Shaping a nanobody against a halobacterial DUF7344 protein

The surface this nanobody covers is mostly helical, with a patch of nonpolar and aromatic side chains beside a stretch rich in charged ones. It belongs to a DUF7344 domain-containing protein from Halobacteria, and the sequence may represent just one domain. All structures here are computed, and every verdict on binding is a prediction rather than a measurement.

Target sequence: MRERETATNTPVGVTTPSLDTVFDILADRRRRFVLYHLYDAVDGVSTVEELVDFVAAHEPDDGPSRDELQIALYHIHLPKLEEAGVIEHDQRSETIRYWAQPSLEEWLEHAAYKERDS

Starting nanobody: QVQLQESGGGLVQPGGSLRLSCAASGDISNAFLVGWYRQAPGHQRELVAVKLFSGAASYTESVKGRFTISRDNARKMVYLQMNSLKPEDTAVYYCNAAFDSPDSAYGDAERYWGQGTQVTVSS

Structure prediction before any mutation:
């Protein structure tokens, strides 16, 4: 079934990112793999350490070190996801709560089908 | 890094068609997405169409059923077929490609833009 781009009503209490924002979020591989982990997480909750471990496990052998990925996630990618309303970062407990966005999940599933299960 | 160059714009009557082309200086087969944006005078740049590496495409509502994005990775080309053109489609059209992370661990995904091609639909 072809997915639709629609300018439909946003659910009460949820800010739906624009499609341009969705594609900006999904453009970076590390952000996609953070989202894959969160999409599957129990109750949409994960630790930052679990996210770093998951992303690192999917990087090429000559890619960034785990420490470099942790820095990049903490300072670049998690803040960008939080600014878009996709996650909440509790810095005290270092936990991430994922807020499902239907438009984001629609396109995340398209990307996952091609890159995650192969 | 990739350079993008649009062509195929011009003046066309309402109801007419144009095919925009975007030539890339390098391999675009690993681009996460390719897309077309447009900007009319006095307006912000807006998304028109995107095509993900998966092949899935999305279009802004005002162009659905009239425009088609496609790409030819072997020729390093992105296309926008524009049919049933309307005066409100008048704008500068920009090609865009987004790639995964740069070599730097601390960089964000790279997005590349062309310089634009003018489309004018004159009633």
């Amino acid at each position: 079934m072809r997915e639709r781009e629609t300018a439909t009503n946003t659910p009460v209490g949820v800010t739906t990112p624009s499609l341009d924002t969705v594609f900006d979020i999904l453009a970076d591989r590390r952000r996609r793999f953070v989202l894959y982990h969160l999409y599957d997480a129990v109750d949409g909750v994960s630790t930052v350490e679990e996210l770093v471990d998951f992303v690192a496990a999917h990087e090429p052998d000559d890619g960034p070190s785990r420490d470099e990925l942790q820095i990049a996630l903490y300072h670049i990618h998690l803040p960008k996801l939080e600014e878009a309303g996709v996650i909440e970062h509790d810095q005290r407990s270092e936990t991430i709560r994922y807020w499902a966005q239907p438009s984001l999940e629609e396109w995340l599933e398209h990307a996952a089908y091609k890159e995650r299960d192969s | 890094q990739v350079q993008l160059q649009e062509s195929g714009g011009g003046l066309v009557q309402p109801g007419g068609s144009l095919r925009l082309s975007c030539a890339a200086s390098g391999d675009i087969s690993n681009a996460f997405l390719v897309g077309w944006y447009r900007q009319a005078p006095g307006h912000q740049r807006e998304l028109v169409a995107v095509k993900l590496f998966s092949g899935a495409a999305s279009y802004t509502e005002s162009v659905k059923g009239r425009f088609t994005i496609s790409r030819d990775n072997a020729r390093k080309m992105v296309y926008l077929q524009m049919n049933s053109l309307k005066p409100e489609d008048t704008a500068v059209y920009y090609c865009n490609a987004a790639f995964d992370s740069p070599d730097s661990a601390y960089g964000d995904a790279e997005r590349y833009w062309g310089q634009g091609t003018q489309v004018t639909v004159s009633s």

Numbering runs sequentially along each chain and follows no antibody scheme. The binder's CDR2 lies over target Phe23 and the helix bearing Trp107, while CDR3 follows the target from Ala27 to Arg32 and reaches toward Glu68 and Lys80. All substitutions are in the binder, and each variant is compared with the current lead, initially the starting design.

The first variant combines Phe53→Ile in CDR2 with Phe99→Tyr in CDR3, and it ranks lower. Phe53 packs against target Ala111, Lys114 and Glu115, whereas isoleucine finds no lasting partner. Position 99 only grazes target Ala27 either way. Backbone hydrogen bonds to target Arg30 also shift, from binder Ala105 and Gly107 to Ser101, so the cause is ambiguous.

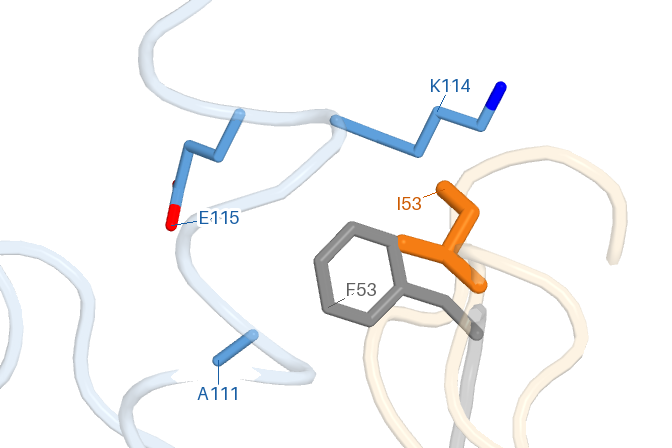
Phe53→Ile beside target Ala111, Lys114 and Glu115, with the old side chain gray, the new one orange and target residues blue. Each close-up shows one of several predicted models, with close polar atoms joined by dashes; a bond that most other predictions lack is treated as absent in the text.

With Asp108→Val and Ala109→Lys in CDR3, the modelled interface deteriorates sharply, and no reliable complex is predicted. In the lead, Asp108 forms salt bridges with target Arg31 and Lys80, while Ala109 sits against target Ala27 and Asp28. Valine cannot pair with those charges, and lysine may be too long for the alanine's place.

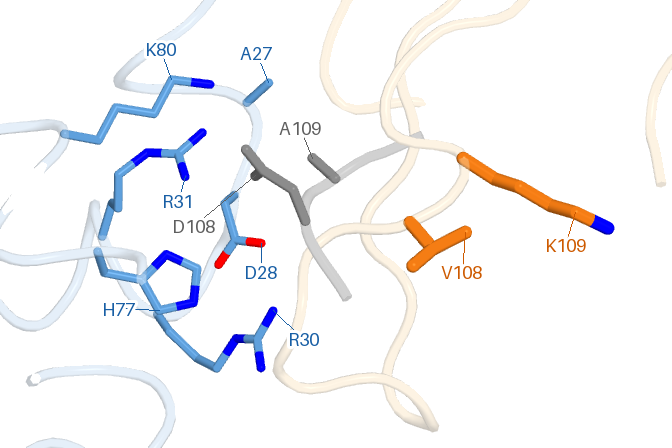
Asp108→Val and Ala109→Lys laid onto the earlier pose, near target Ala27, Asp28, Arg31 and Lys80.

Leu52→Tyr in CDR2, together with Gly107→Pro in CDR3, ranks far lower and leaves the docking uncertain. Leu52 rests on target Phe23 and Trp107, where a rigid ring might not fit. Binder Gly107 hydrogen-bonds to target Arg30 through its backbone, which proline would constrain and deprive of its amide hydrogen.

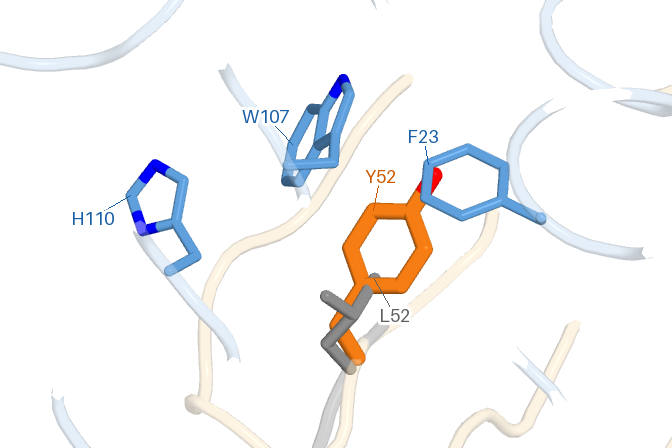
Leu52→Tyr laid onto the earlier pose, beside target Phe23, Trp107 and His110.

A variant with Phe32→Asp in CDR1 and Ser104→Leu in CDR3 also ranks far lower, without a dependable pose. Binder Phe32 covers target Leu26, Ala27 and Arg32, while Ser104 merely brushes target Arg30. Putting a small charged group on a largely nonpolar patch is the likelier problem, though the pair is not separated.

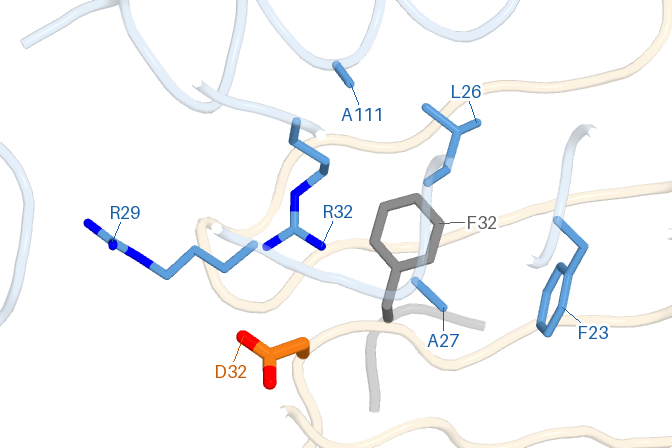
Phe32→Asp among target Leu26, Ala27 and Arg32.

When Phe53→Ser is paired with Arg111→Tyr in CDR3, the modelled interface improves. Arg111 gives up salt bridges with target Asp20 and Asp24, but the tyrosine hydrogen-bonds to Asp24 and packs on target Ala27, which may be the better trade. Ser53 has no steady contact, so the packing of Phe53 appears dispensable. Both substitutions enter the current lead.

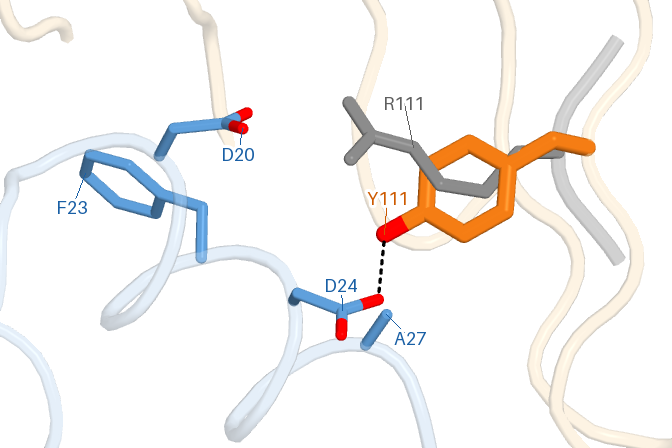
Arg111→Tyr near target Asp20, Phe23, Asp24 and Ala27.

Next, Tyr59→Lys in CDR2 and Tyr111→Trp give a variant that ranks higher, and both are kept. Position 59 goes from skimming target Leu19 to no stable contact. Binder Trp111 drops the hydrogen bond to target Asp24 but spans target Phe23 and Ala27, suggesting that nonpolar coverage matters more here. Binder Asp100 also gains a backbone-to-backbone hydrogen bond with target Arg29.

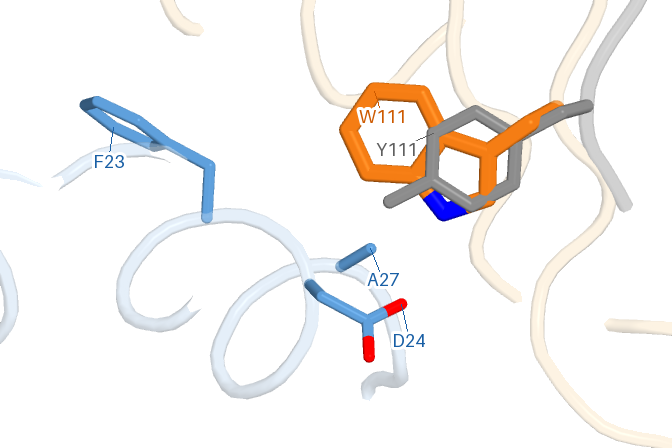
Tyr111→Trp beside target Phe23, Asp24 and Ala27.

The modelled interface deteriorates greatly with Ser58→Val in CDR2 and Ala105→Gly in CDR3, and the binder cannot be placed reliably. Ser58 lies against target Trp107, where a branched side chain could crowd the ring. Ala105 touches target Pro64 and Glu68 and hydrogen-bonds to Arg30 through its backbone. Glycine removes the methyl group and may loosen the loop.

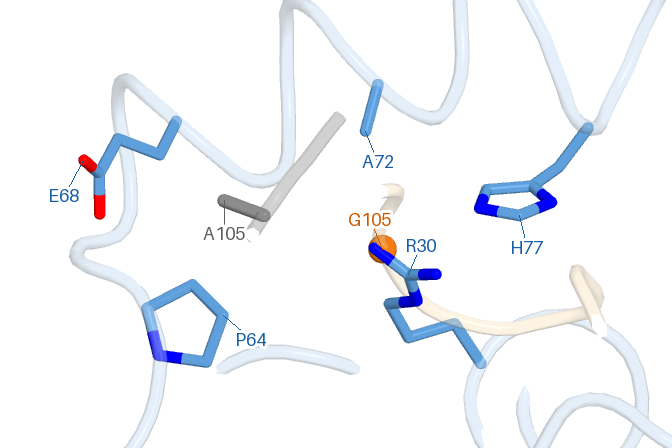
Ala105→Gly laid onto the earlier pose, near target Arg30, Pro64 and Glu68.

Leu33→Ala in CDR1 with Tyr106→Gln in CDR3 ranks much lower, again with no trustworthy complex. In the lead, Leu33 packs on target Phe23 and Tyr106 on target Glu68 and Ile71. Each substitution removes nonpolar surface, so either could be responsible.

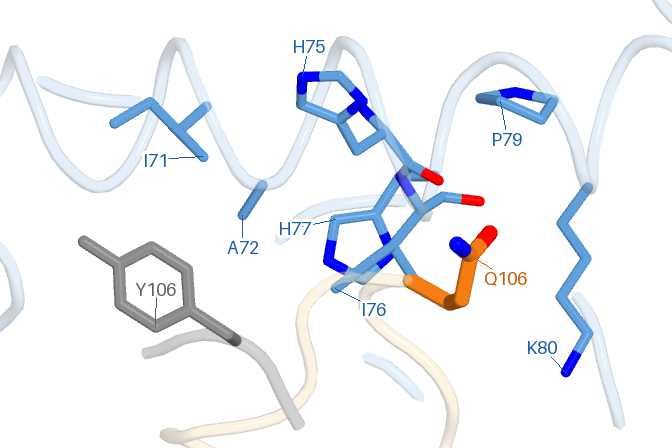
Tyr106→Gln laid onto the earlier pose, near target Ile71, Ala72 and Ile76.

Leu52→Tyr returns alongside Asp100→Glu in CDR3, and the variant ranks far lower, its pose unresolved. Leu52 by now touches target Phe23, Trp107, His110 and Ala111, and a second setback with tyrosine adds to the suspicion of crowding. However, Asp100 forms a salt bridge with target Arg32, and glutamate's extra carbon could misplace that charge.

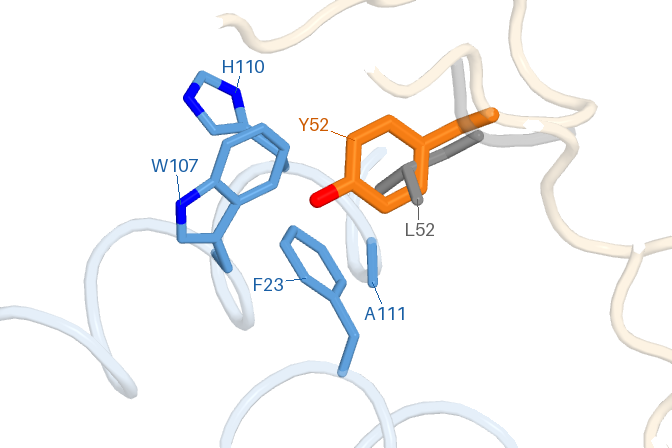
Leu52→Tyr laid onto the earlier pose, among target Phe23, Trp107, His110 and Ala111.

Combining Tyr106→Val with Trp111→Lys makes the modelled interface deteriorate severely. Val106 still touches target Ile71 but no longer Glu68. Lys111 gains a salt bridge with target Asp24 while abandoning Phe23 and Ala27, and binder Asp100 loses its backbone-to-backbone bond with target Arg29. The new charge pair apparently cannot make up for these losses.

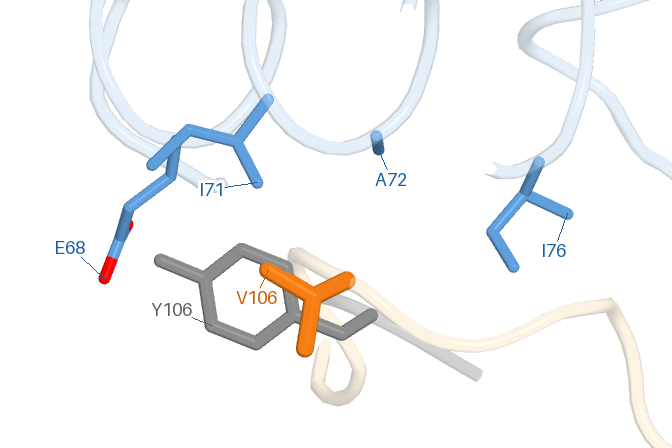
Tyr106→Val near target Glu68, Ile71, Ala72 and Ile76.

Val50→Thr in CDR2 plus Gly107→Leu ranks far below the current lead and yields no convincing pose. Threonine keeps valine's shape but brings a hydroxyl to the contact with target Phe23. Leucine, like proline earlier, adds bulk where the binder's backbone meets target Arg30, so this position may need glycine's small size or conformational freedom.

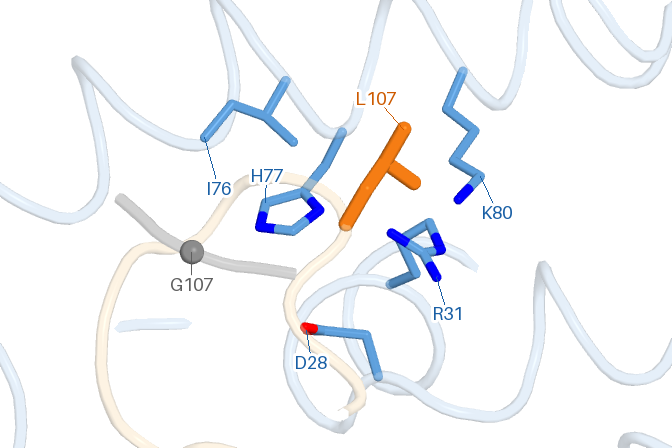
Gly107→Leu laid onto the earlier pose, near target Asp28, Arg31, His77 and Lys80.

With Leu52→Met and Ala105→Pro, the modelled interface improves, and the variant becomes the current lead. Methionine keeps leucine's target partners, and proline keeps alanine's, including the backbone bond to target Arg30. Binder Pro102 newly packs on that arginine, while other small contacts come and go. Methionine's flexibility or a stiffer CDR3 could help, but the contacts alone do not explain the gain.

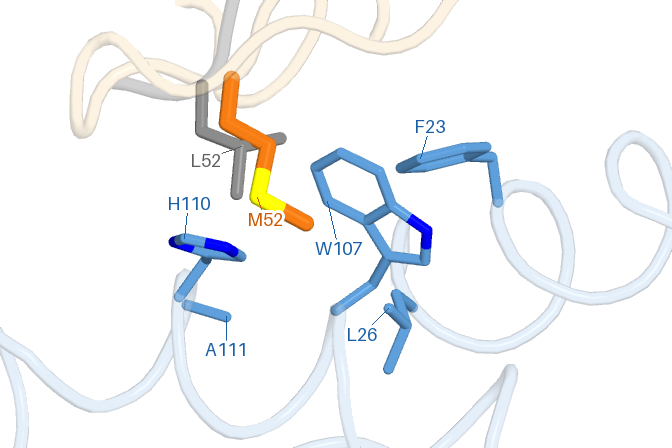
Leu52→Met among target Phe23, Leu26, Trp107, His110 and Ala111.

Ser101→Asn and Pro105→Gln, both in CDR3, together rank far lower. Position 101 loses a faint contact with target Arg29. Gln105 retains target Arg30 and Pro64 but loses Glu68, and binder Asp100 no longer packs on target Asp28 and Arg32. The loop seems to sit less snugly, perhaps because it lacks proline's restraint.

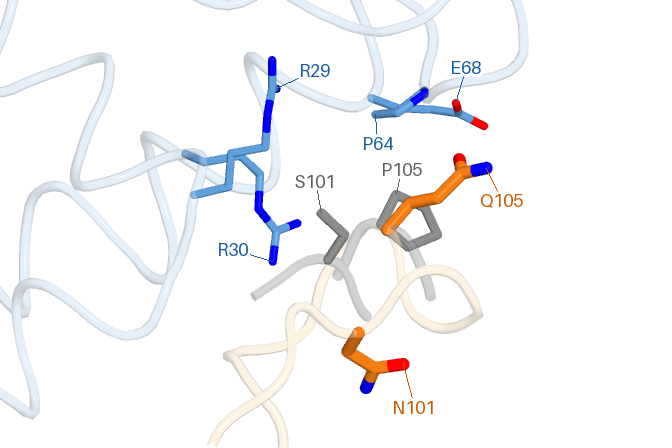
Ser101→Asn and Pro105→Gln near target Arg29, Arg30, Pro64 and Glu68.

Introducing Ser58→Tyr and Asp100→Trp sends the variant much lower in rank, with no credible docking. Ser58 sits against target Phe23 and Trp107, possibly with little room for a ring. Tryptophan at 100 cannot form the salt bridge to target Arg32 and brings considerable bulk beside Asp28 and Arg29.

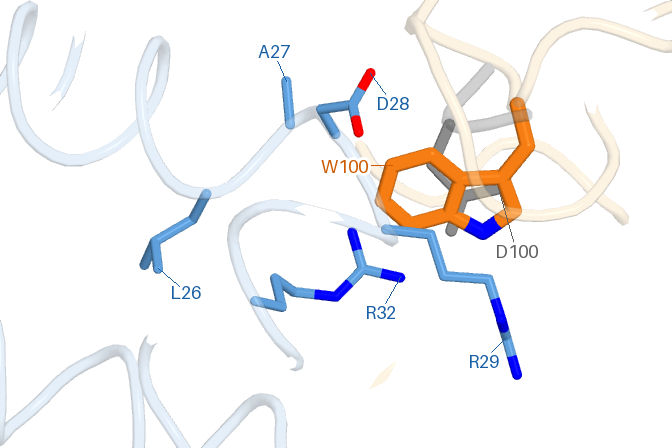
Asp100→Trp laid onto the earlier pose, near target Asp28, Arg29 and Arg32.

For Ser54→Glu in CDR2 with Tyr106→Ile, the modelled interface deteriorates steeply and the pose becomes unreliable. Ser54 hardly meets target His110, though glutamate would add charge near a helix that carries acidic residues. Isoleucine, like glutamine and valine, may fail to match tyrosine's reach across target Glu68 and Ile71.

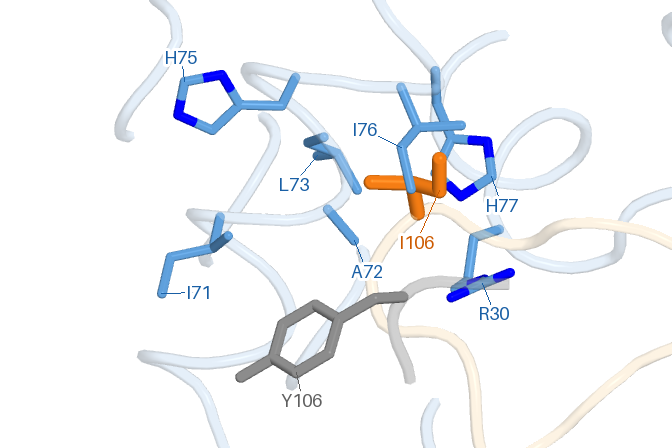
Tyr106→Ile laid onto the earlier pose, near target Arg30, Ile71, Ala72 and Ile76.

Lys59→Tyr, a reversion, joins Ala98→Val in CDR3, and this variant ranks higher. Both substitutions are carried forward. Valine packs on target Ala27, which alanine only grazes, plausibly filling a small gap. Tyr59 remains peripheral, near target Leu19. In the binder framework, Leu47 gains packing on target Phe23 and a backbone hydrogen bond to target Asp20, as Tyr37 loses its own bond to that aspartate. Binder Met52 slips away from target Trp107 and His110.

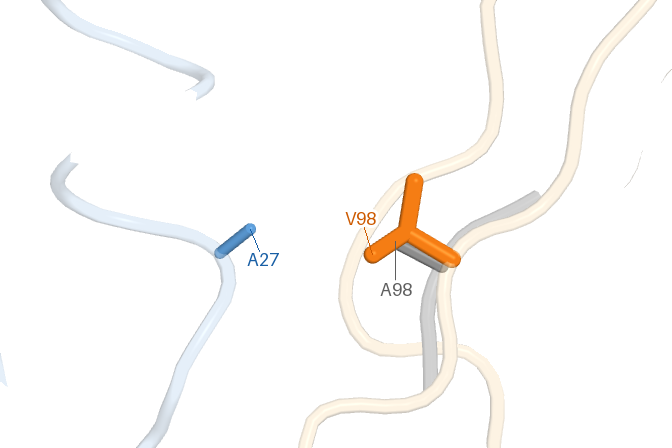
Ala98→Val beside target Ala27.

Ser54→Ala with Asp108→Ser ranks far lower. Position 54 stays at the fringe, near target His110, whereas Ser108 loses the salt bridges to target Arg31 and Lys80. New backbone bonds from binder Pro102 and Ser104 to target Arg30 do not compensate. Together with the earlier valine variant, this suggests that the negative charge at 108 is valuable despite nearby target Asp28.

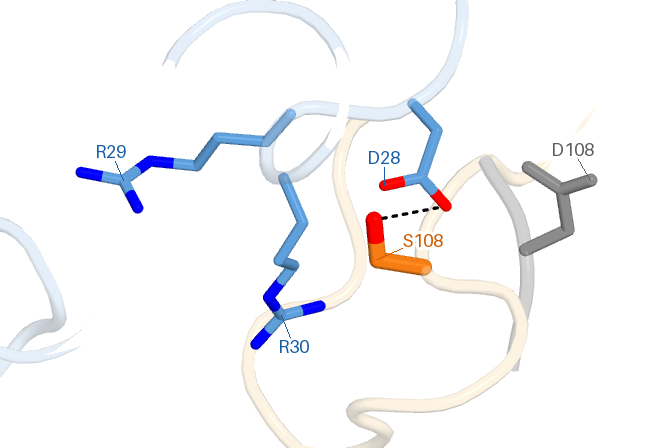
Asp108→Ser, with the old binder laid onto the new pose, near target Asp28, Arg29 and Arg30.

The best design overall is the lead reached with Lys59→Tyr and Ala98→Val. It differs from the start by Leu52→Met, Phe53→Ser, Ala98→Val, Ala105→Pro and Arg111→Trp, ranks far higher, and has a confidently predicted interface.

Final nanobody: QVQLQESGGGLVQPGGSLRLSCAASGDISNAFLVGWYRQAPGHQRELVAVKMSSGAASYTESVKGRFTISRDNARKMVYLQMNSLKPEDTAVYYCNAVFDSPDSPYGDAEWYWGQGTQVTVSS

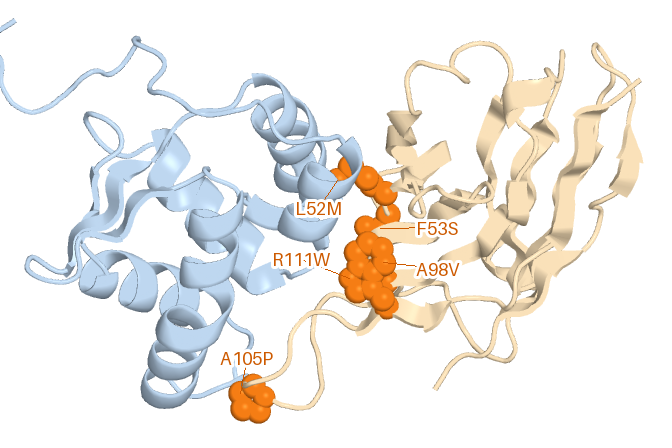
The whole final complex, with the target pale blue, the binder pale orange and side chains that differ from the start as orange spheres.

Because substitutions come in pairs, the preferences at single positions remain inferences. Over target Phe23, Leu26 and Ala27, the predictions favor nonpolar coverage from binder Phe32, Leu33, Leu47, Val50, Met52 and Val98, with tryptophan at 111 in preference to a positive charge. Along the target's basic stretch, they favor binder Asp100 facing Arg32 and Asp108 facing Arg31 and Lys80, with a small Ala109 beside Asp28. Around target Arg30, Glu68 and Ile71, they favor a compact proline at binder position 105, tyrosine at 106 and glycine at 107. They argue against polar or smaller replacements over the nonpolar patch, tyrosine at 52, extra bulk at 58 or 107, and any change to the two CDR3 aspartates.